# Designing a minibinder against a periplasmic heavy metal sensor

Target, a periplasmic heavy metal sensor from Adhaeribacter: MKFKNLIFTILLFFTTVLAQAQSNRGPGEHNDEQRQERMDKIKNAKIAYLTDKLQLSTEQAQKFWPVYNTYEADRRQAHVRPRIMKEANLEAMSESQLREAINEMHTVRQNELNVEKQYVDKFLKVISVKQLATLYRSEREFTRVLLKKLDDQRPIGRR

Starting minibinder, 75 residues: MSFLNLLEEVMEELEELLRSGEPITFEEIYRRAKRALADDEDYDPEDTKAMITLAVYVLTGDDDAIREVRRWLAR

Predicted structure:
Amino acid sequence: MKFKNLIFTILLFFTTVLAQAQSNRGPGEHNDEQRQERMDKIKNAKIAYLTDKLQLSTEQAQKFWPVYNTYEADRRQAHVRPRIMKEANLEAMSESQLREAINEMHTVRQNELNVEKQYVDKFLKVISVKQLATLYRSEREFTRVLLKKLDDQRPIGRR
Amino acid sequence: MSFLNLLEEVMEELEELLRSGEPITFEEIYRRAKRALADDEDYDPEDTKAMITLAVYVLTGDDDAIREVRRWLAR
């Protein structure tokens, strides 16, 4: 049976990650810098992908990216994982707690939608409506682009 | 929800699994990633597998860990 060896190997890799994440000293700083560098490569790949997909002119790109970055920051702030999605044991929650968690879920979803709607006019000041529709579709497609690059085992960030 | 925010959510779920002291299996890893992505109905099983692979890449940078996760996900 080879399952024990596979499980053991994966546990070794994840225990190393856990130990570094719990430490605020020494190797943790170096590992955090490398993680940020890998994350930046993914962000740069997204920037390159969207710039090409939207066919942004140089002038449009200069105006678009500040708006997009603020949009993404506001979406991130609005996205809070509801307790009902995080809770492992719903049976431990009282009926009152469950009602509050359901209301929280609806509030979070509404806030996320409100952010998206608030940015429509802000985007249309700097890009066309066709480019905005392309943006919405392209963000969903970006995952597939990265998947194909990982299957080819090419470095992330190539055009 | 933005792709990068979803990736960070998957990374946080995997770190939380490690901290929990629960048995670590690929099935539990997949279930946790699926939970992180549940708010976005557009993420099918292949997208979930990709997000796990990317999360392991960002967390470890270890080609051996990435290959083991991809091998399991292909089963």

The site is mostly helical and rich in positive charge. Target Arg35, Arg38, Lys43, Arg76, Arg140 and Arg144 accompany the hydrophobic Met39, Ile42, Leu146, Leu147 and Leu150, and the binder meets them mainly with helices 1 and 3.

Every structure and effect described here comes from computational prediction, not measurement. Each trial makes substitutions in the template, the best binder so far.

## Trial 1: Leu4→Asn, Glu46→Asp, Tyr57→Arg

Q: Leu4 rests against target Met39, Lys43 and Lys46, Glu46 grazes target Arg144, and Tyr57 lies on target Arg38 and Ile42. What happens with Asn4, Asp46 and Arg57?

A: Affinity is expected to fall sharply, and no reliable binding arrangement emerges. Lost hydrophobic packing and a new positive charge beside target Arg38 are both plausible causes.

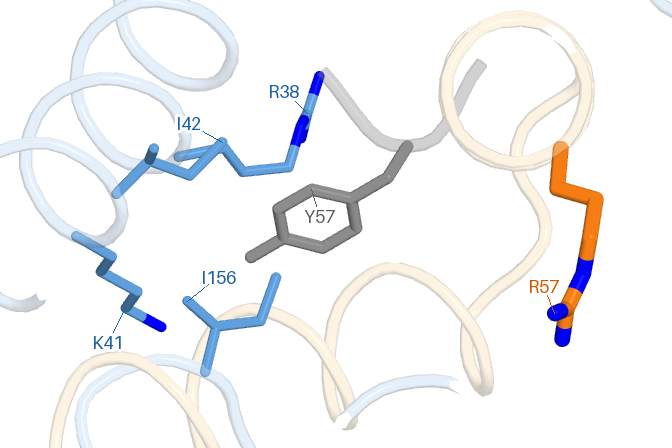
Tyr57→Arg overlaid on the template's pose near target Arg38, Lys41, Ile42 and Ile156, with the old side chain gray, the new one orange and target residues blue. Dashes in these pictures mark polar contacts in a single prediction; some don't hold up in repeat predictions, and the text doesn't count them.

## Trial 2: Tyr57→Trp, Arg71→Glu

Q: Tyr57 also makes a backbone hydrogen bond with target Arg38, while Arg71 in helix 4 has no lasting target contact. How do Trp57 and Glu71 compare?

A: Predicted affinity is about the same, so the template stays. In a shifted pose, Trp57 keeps the old contacts and adds target Lys41, suggesting room for a larger ring.

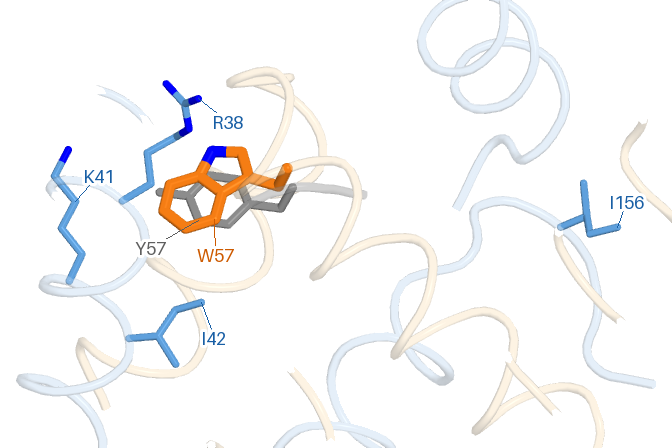
Tyr57→Trp with target Arg38, Lys41, Ile42 and Ile156.

## Trial 3: Tyr30→Ala, Val58→Ile

Q: Tyr30 in helix 2 has no regular target partner. Val58 in helix 3 touches target Met39 and forms a backbone hydrogen bond with target Arg38. What do Ala30 and Ile58 bring?

A: The pair is expected to reduce affinity. The binder shifts, and Ile58 meets target Ile42 instead of Met39. Removing the large Tyr30 may disturb the binder's own packing.

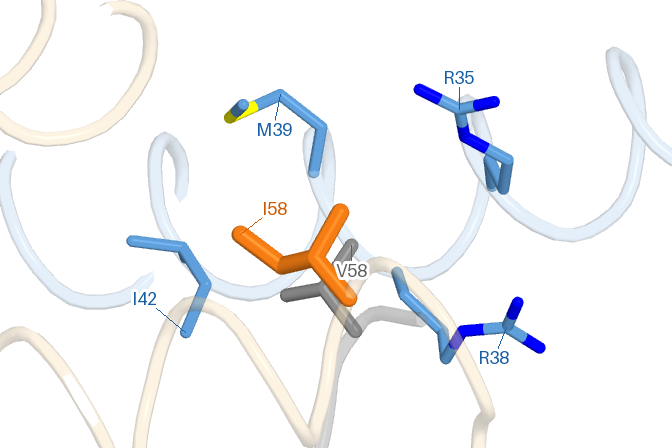
Val58→Ile among target Arg35, Arg38, Met39 and Ile42.

## Trial 4: Arg19→Trp, Tyr57→Leu

Q: Arg19 in helix 1 leans on target Leu18, and Tyr57 covers target Arg38 and Ile42. What follows from Trp19 and Leu57?

A: A large reduction in affinity is expected, and the binder cannot be placed with confidence. Leucine may lack the broad face that a ring offers target Arg38, although Trp19 could also contribute.

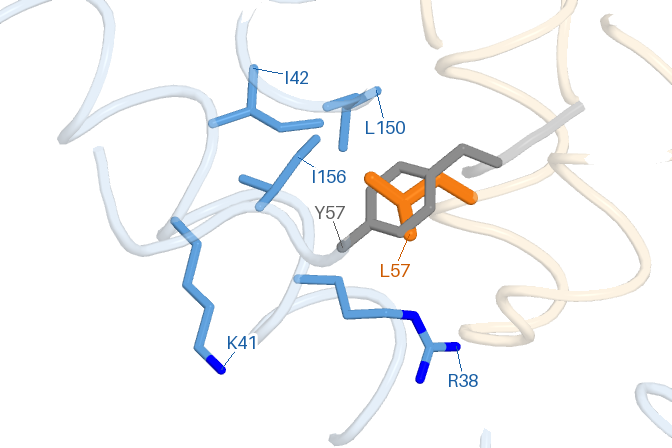
Tyr57→Leu near target Arg38, Lys41, Ile42, Leu150 and Ile156.

## Trial 5: Leu18→Ser, Val58→Gln

Q: Binder Leu18 contacts target Phe14, and Val58 contacts target Met39. What if they become the polar Ser18 and Gln58?

A: This is expected to reduce affinity. Ser18 still touches target Phe14 and Gln58 lies against target Arg38 and Ile42, but the pose moves and binder Glu8 loses its salt bridge to target Arg76. Glutamine may suit this hydrophobic patch poorly.

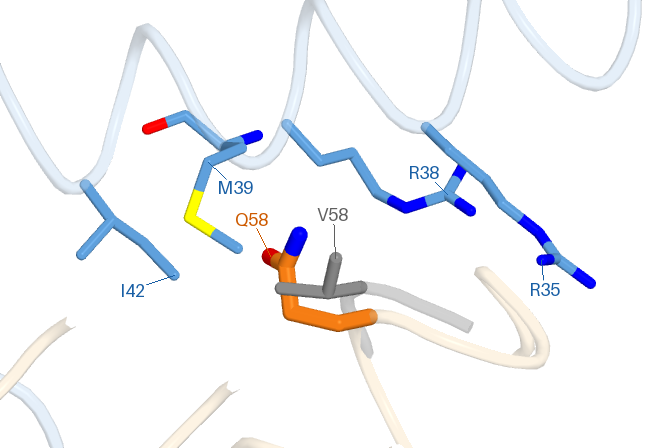
Val58→Gln with target Arg35, Arg38, Met39 and Ile42.

## Trial 6: Glu15→Val, Leu18→Glu, Asp40→Gln

Q: Glu15 forms a salt bridge with target Arg35, binder Leu18 touches target Phe14, and loop residue Asp40 has no steady partner. How do Val15, Glu18 and Gln40 fare?

A: They are expected to enhance affinity greatly, and all three enter the template. Val15 now rests on target Arg35, Glu18 takes over the salt bridge, and Gln40 brushes target His79. In the shifted pose, binder Leu4 gains target Ile42 and binder Asn5 hydrogen-bonds to target Glu72, while helix 1 loses contacts with target Arg81. Engaging both the hydrocarbon stem and the charged tip of target Arg35 may explain the gain.

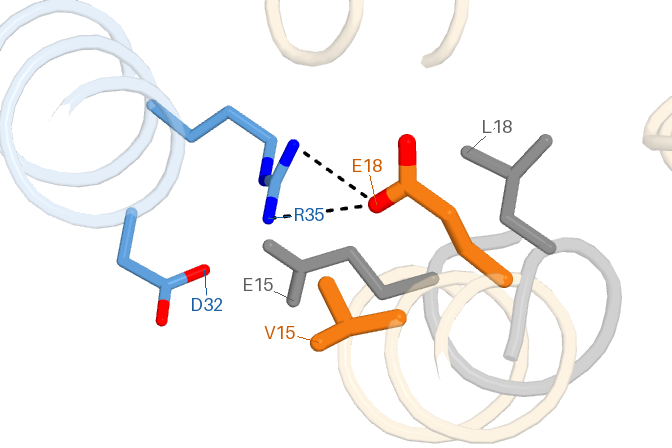
Leu18→Glu and Glu15→Val near target Asp32 and Arg35, with the old binder overlaid on the new pose.

## Trial 7: Met11→Ile, Glu12→Met, Val58→Gln

Q: In the new template, Met11 grazes target Arg35, Glu12 pairs with target Arg76, and Val58 sits against target Arg35. What do Ile11, Met12 and Gln58 do?

A: Reduced affinity is expected. Ile11 makes only light contact, while Gln58 hydrogen-bonds to the backbone of target Met39. The salt bridges from binder positions 12 and 18 both disappear, which probably outweighs that bond.

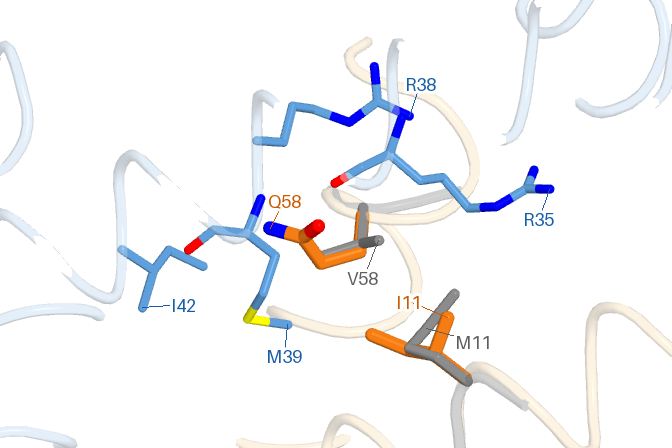
Val58→Gln and Met11→Ile near target Arg35, Arg38, Met39 and Ile42, with the old binder overlaid on the new pose.

## Trial 8: Val58→Ile, Asp64→Glu

Q: Val58 contacts target Arg35 and Arg38, whereas Asp64 in helix 4 has no lasting partner. What comes of lengthening them to Ile58 and Glu64?

A: Affinity is expected to hold about level, and the template is kept. Ile58 adds target Ile42, but the pose shifts and binder Leu59 loses a backbone hydrogen bond with target Arg38. The two effects may cancel.

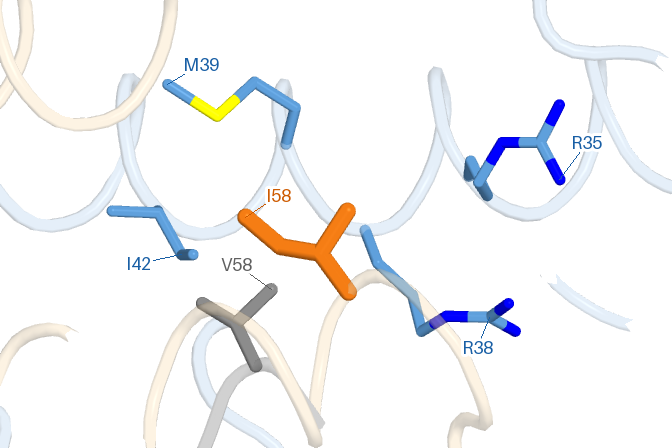
Val58→Ile beside target Arg35, Arg38, Met39 and Ile42.

## Trial 9: Glu13→Tyr, Gly61→Glu

Q: Glu13 has no steady target contact, and Gly61, in the loop after helix 3, just reaches target Arg38. What is the effect of Tyr13 and Glu61?

A: They are expected to reduce affinity greatly. Tyr13 hydrogen-bonds to target Arg81 and Glu61 pairs with target Arg38, yet the binder moves and helix 1 loses links to target Ile42, Lys43 and Glu72. The loop may need glycine's backbone flexibility.

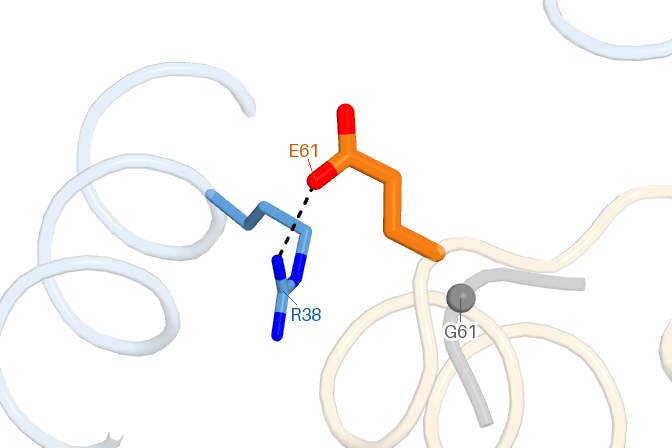
Gly61→Glu by target Arg38, with the old binder overlaid on the new pose.

## Trial 10: Phe3→Ile, Asp47→Asn, Gly61→Arg

Q: Binder Phe3 touches target Thr143, Asp47 forms salt bridges with target Arg140 and Arg144, and Gly61 skims target Arg38. How do Ile3, Asn47 and Arg61 compare?

A: Predicted affinity drops steeply. Ile3 keeps its contact in a shifted pose, but neutral Asn47 loses both bridges, and Arg61 lies on target Arg38 close to the positive target Lys41. Poorer charge matching is a likely cause.

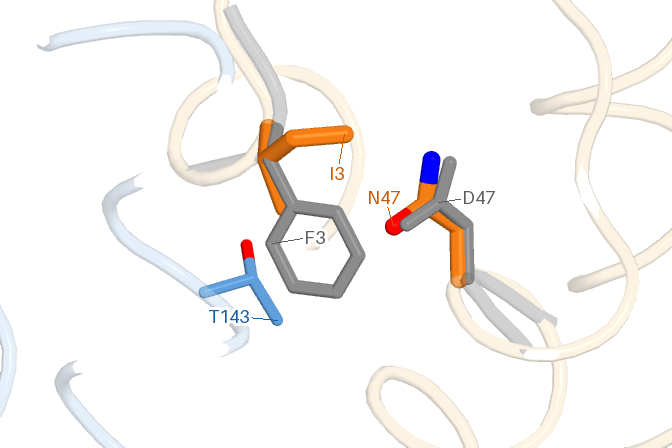
Asp47→Asn and Phe3→Ile near target Thr143, with the old binder overlaid on the new pose.

## Trial 11: Leu4→Arg, Glu8→Arg, Ala36→Arg

Q: Leu4 nestles among target Ile42, Lys43, Lys46 and Phe142, Glu8 pairs with target Lys43 and Arg76, and Ala36 has no regular partner. What if all three become arginine?

A: The set is expected to reduce affinity severely, leaving no dependable pose. The basic site probably repels the added positive charges.

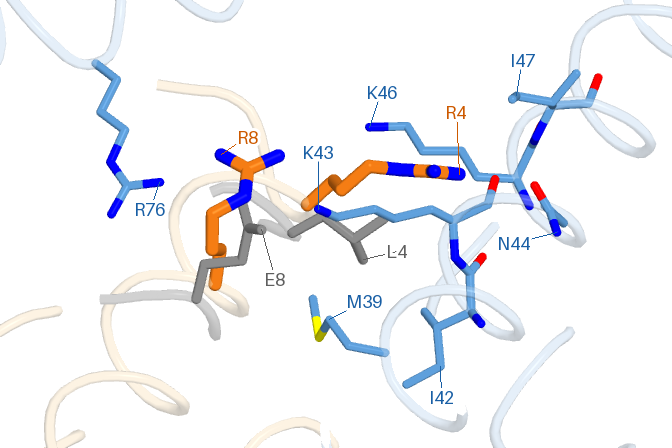
Leu4→Arg and Glu8→Arg overlaid on the template's pose near target Met39, Ile42, Lys43, Lys46 and Arg76.

## Trial 12: Phe3→Asn, Glu13→His, Tyr57→Phe

Q: Binder Phe3 rests on target Thr143, Glu13 lacks a steady partner, and Tyr57 touches target Arg38, Ile42 and Leu150. What happens with Asn3, His13 and Phe57?

A: Affinity is expected to decline. Asn3 hydrogen-bonds to target Thr143, His13 stays unengaged, and Phe57 no longer reaches target Leu150. Binder Asp44 and Asp47 also lose their salt bridges to target Arg140, so the missing hydroxyl may not be the cause.

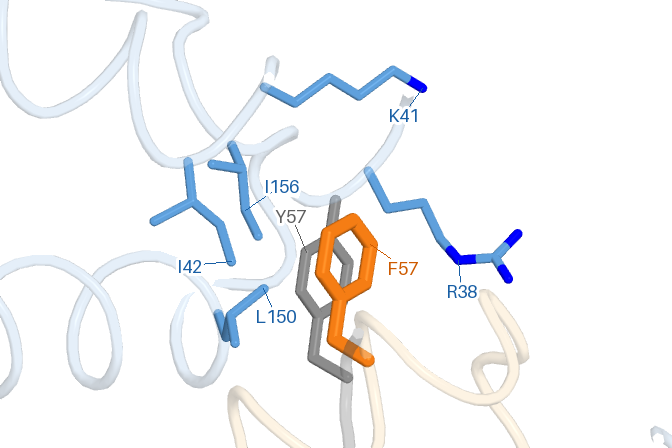
Tyr57→Phe with target Arg38, Lys41, Ile42, Leu150 and Ile156.

## Trial 13: Leu54→Ala, Val58→Ile

Q: Leu54 lies against target Leu146, and Val58, a helical turn away, against target Arg35. What do Ala54 and Ile58 do together?

A: They are expected to enhance affinity, and both join the template. Ala54 only brushes target Ile42, Leu146 and Leu150, while Ile58 spans target Arg35, Met39 and Ile42. Binder Lys49, Thr53 and Leu59 gain packing, though Val15 loses its own. Since Ile58 brought no gain in trials 3 and 8, the smaller Ala54 may let helix 3 settle closer.

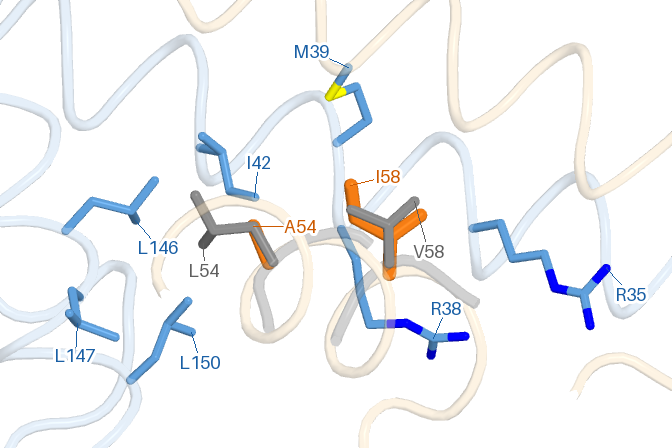
Val58→Ile and Leu54→Ala with target Arg35, Met39, Ile42, Leu146 and Leu150.

## Trial 14: Met1→Trp, Lys49→Val, Ile58→Glu

Q: Binder Met1 touches target Arg76 and His79, Lys49 touches target Leu147, and Ile58 covers target Arg35, Met39 and Ile42. How do Trp1, Val49 and Glu58 fare?

A: A reduction in affinity is expected. Trp1 moves to target Arg75 and Arg140, Val49 keeps its contact, and Glu58 lets go of target Arg35. Placing a carboxylate against the nonpolar target Met39 and Ile42 is probably costly.

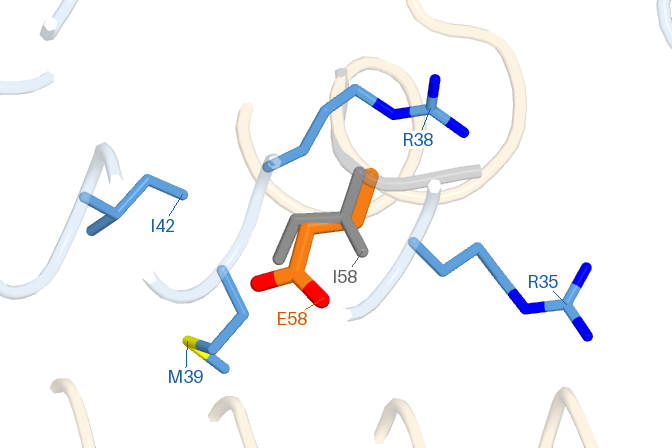
Ile58→Glu near target Arg35, Arg38, Met39 and Ile42, with the old binder overlaid on the new pose.

## Trial 15: Thr53→Leu, Tyr57→Trp

Q: Thr53 meets target Leu147 and Leu150, and Tyr57 meets target Arg38, Ile42, Leu150 and Ile156. What follows from the bulkier Leu53 and Trp57?

A: Little change in affinity is expected, and the template stands. Leu53 retains only target Leu150, and Trp57 exchanges target Ile156 for Lys41. The extra bulk seems mostly to redistribute packing.

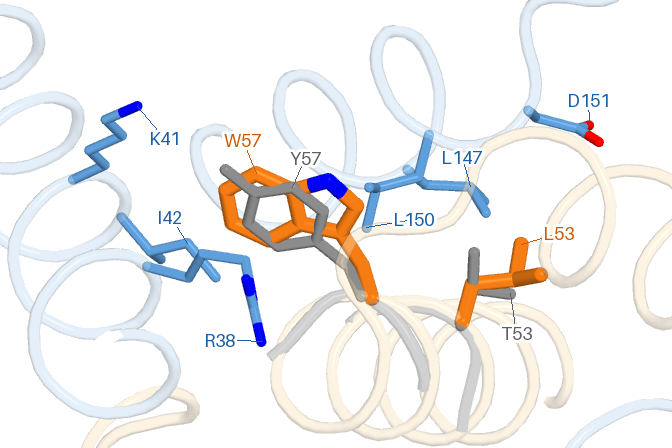
Tyr57→Trp and Thr53→Leu near target Arg38, Lys41, Ile42, Leu147 and Leu150, with the old binder overlaid on the new pose.

## Trial 16: Leu4→Tyr, Glu12→Arg, Ile58→Gln

Q: Leu4 contacts target Lys43, Lys46 and Phe142, Glu12 pairs with target Arg76, and Ile58 rests on target Arg35, Met39 and Ile42. What do Tyr4, Arg12 and Gln58 bring?

A: They are expected to reduce affinity greatly. The pose shifts, Tyr4 misses target Phe142, and Arg12 gives up the salt bridge and sits near target Arg81. Gln58 gains hydrogen bonds to the target backbone but loses target Ile42. Repulsion and poorer packing probably combine.

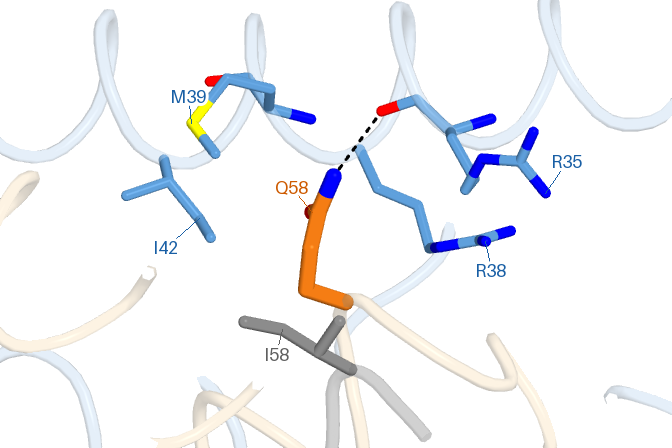
Ile58→Gln with target Arg35, Arg38, Met39 and Ile42.

## The resulting design

The best design comes from trial 13 and carries Glu15→Val, Leu18→Glu, Asp40→Gln, Leu54→Ala and Val58→Ile. Together these are expected to enhance affinity greatly over the start, and the interface is modelled with confidence.

Final sequence: MSFLNLLEEVMEELVELERSGEPITFEEIYRRAKRALADQEDYDPEDTKAMITAAVYILTGDDDAIREVRRWLAR

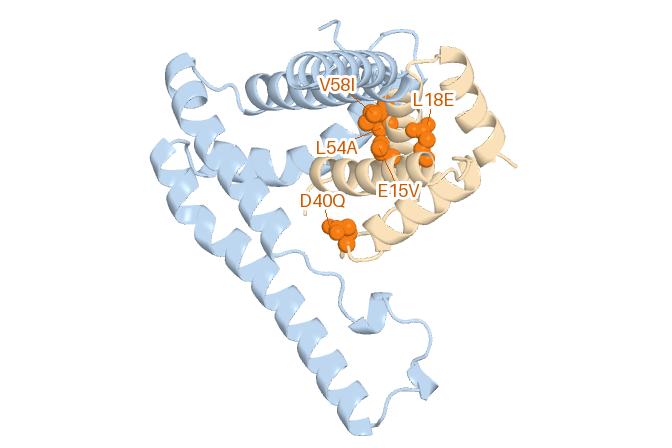
The whole final complex, with the target pale blue, the binder pale orange and side chains that differ from the start as orange spheres.

## What this target wants from a binder

Because substitutions always came in groups, preferences at single positions are inferences. The predictions favor acidic side chains facing the target's positive charges: binder Glu8, Glu9 and Glu12 around target Arg76, Glu18 at target Arg35, and Asp42, Asp44 and Asp47 at target Arg140 and Arg144.

For packing, they favor binder Leu4 beside target Phe142, and tyrosine or tryptophan at position 57 against target Arg38 and Ile42. Position 58 suits a branched hydrophobic residue, with isoleucine doing best alongside a small Ala54.

They disfavor removing or reversing the charge at binder positions 8, 12 and 47, adding arginine near the basic site, and replacing Leu4 or Gly61. Designs with a nonaromatic residue at 57, or glutamine or glutamate at 58, are also consistently predicted to bind more weakly.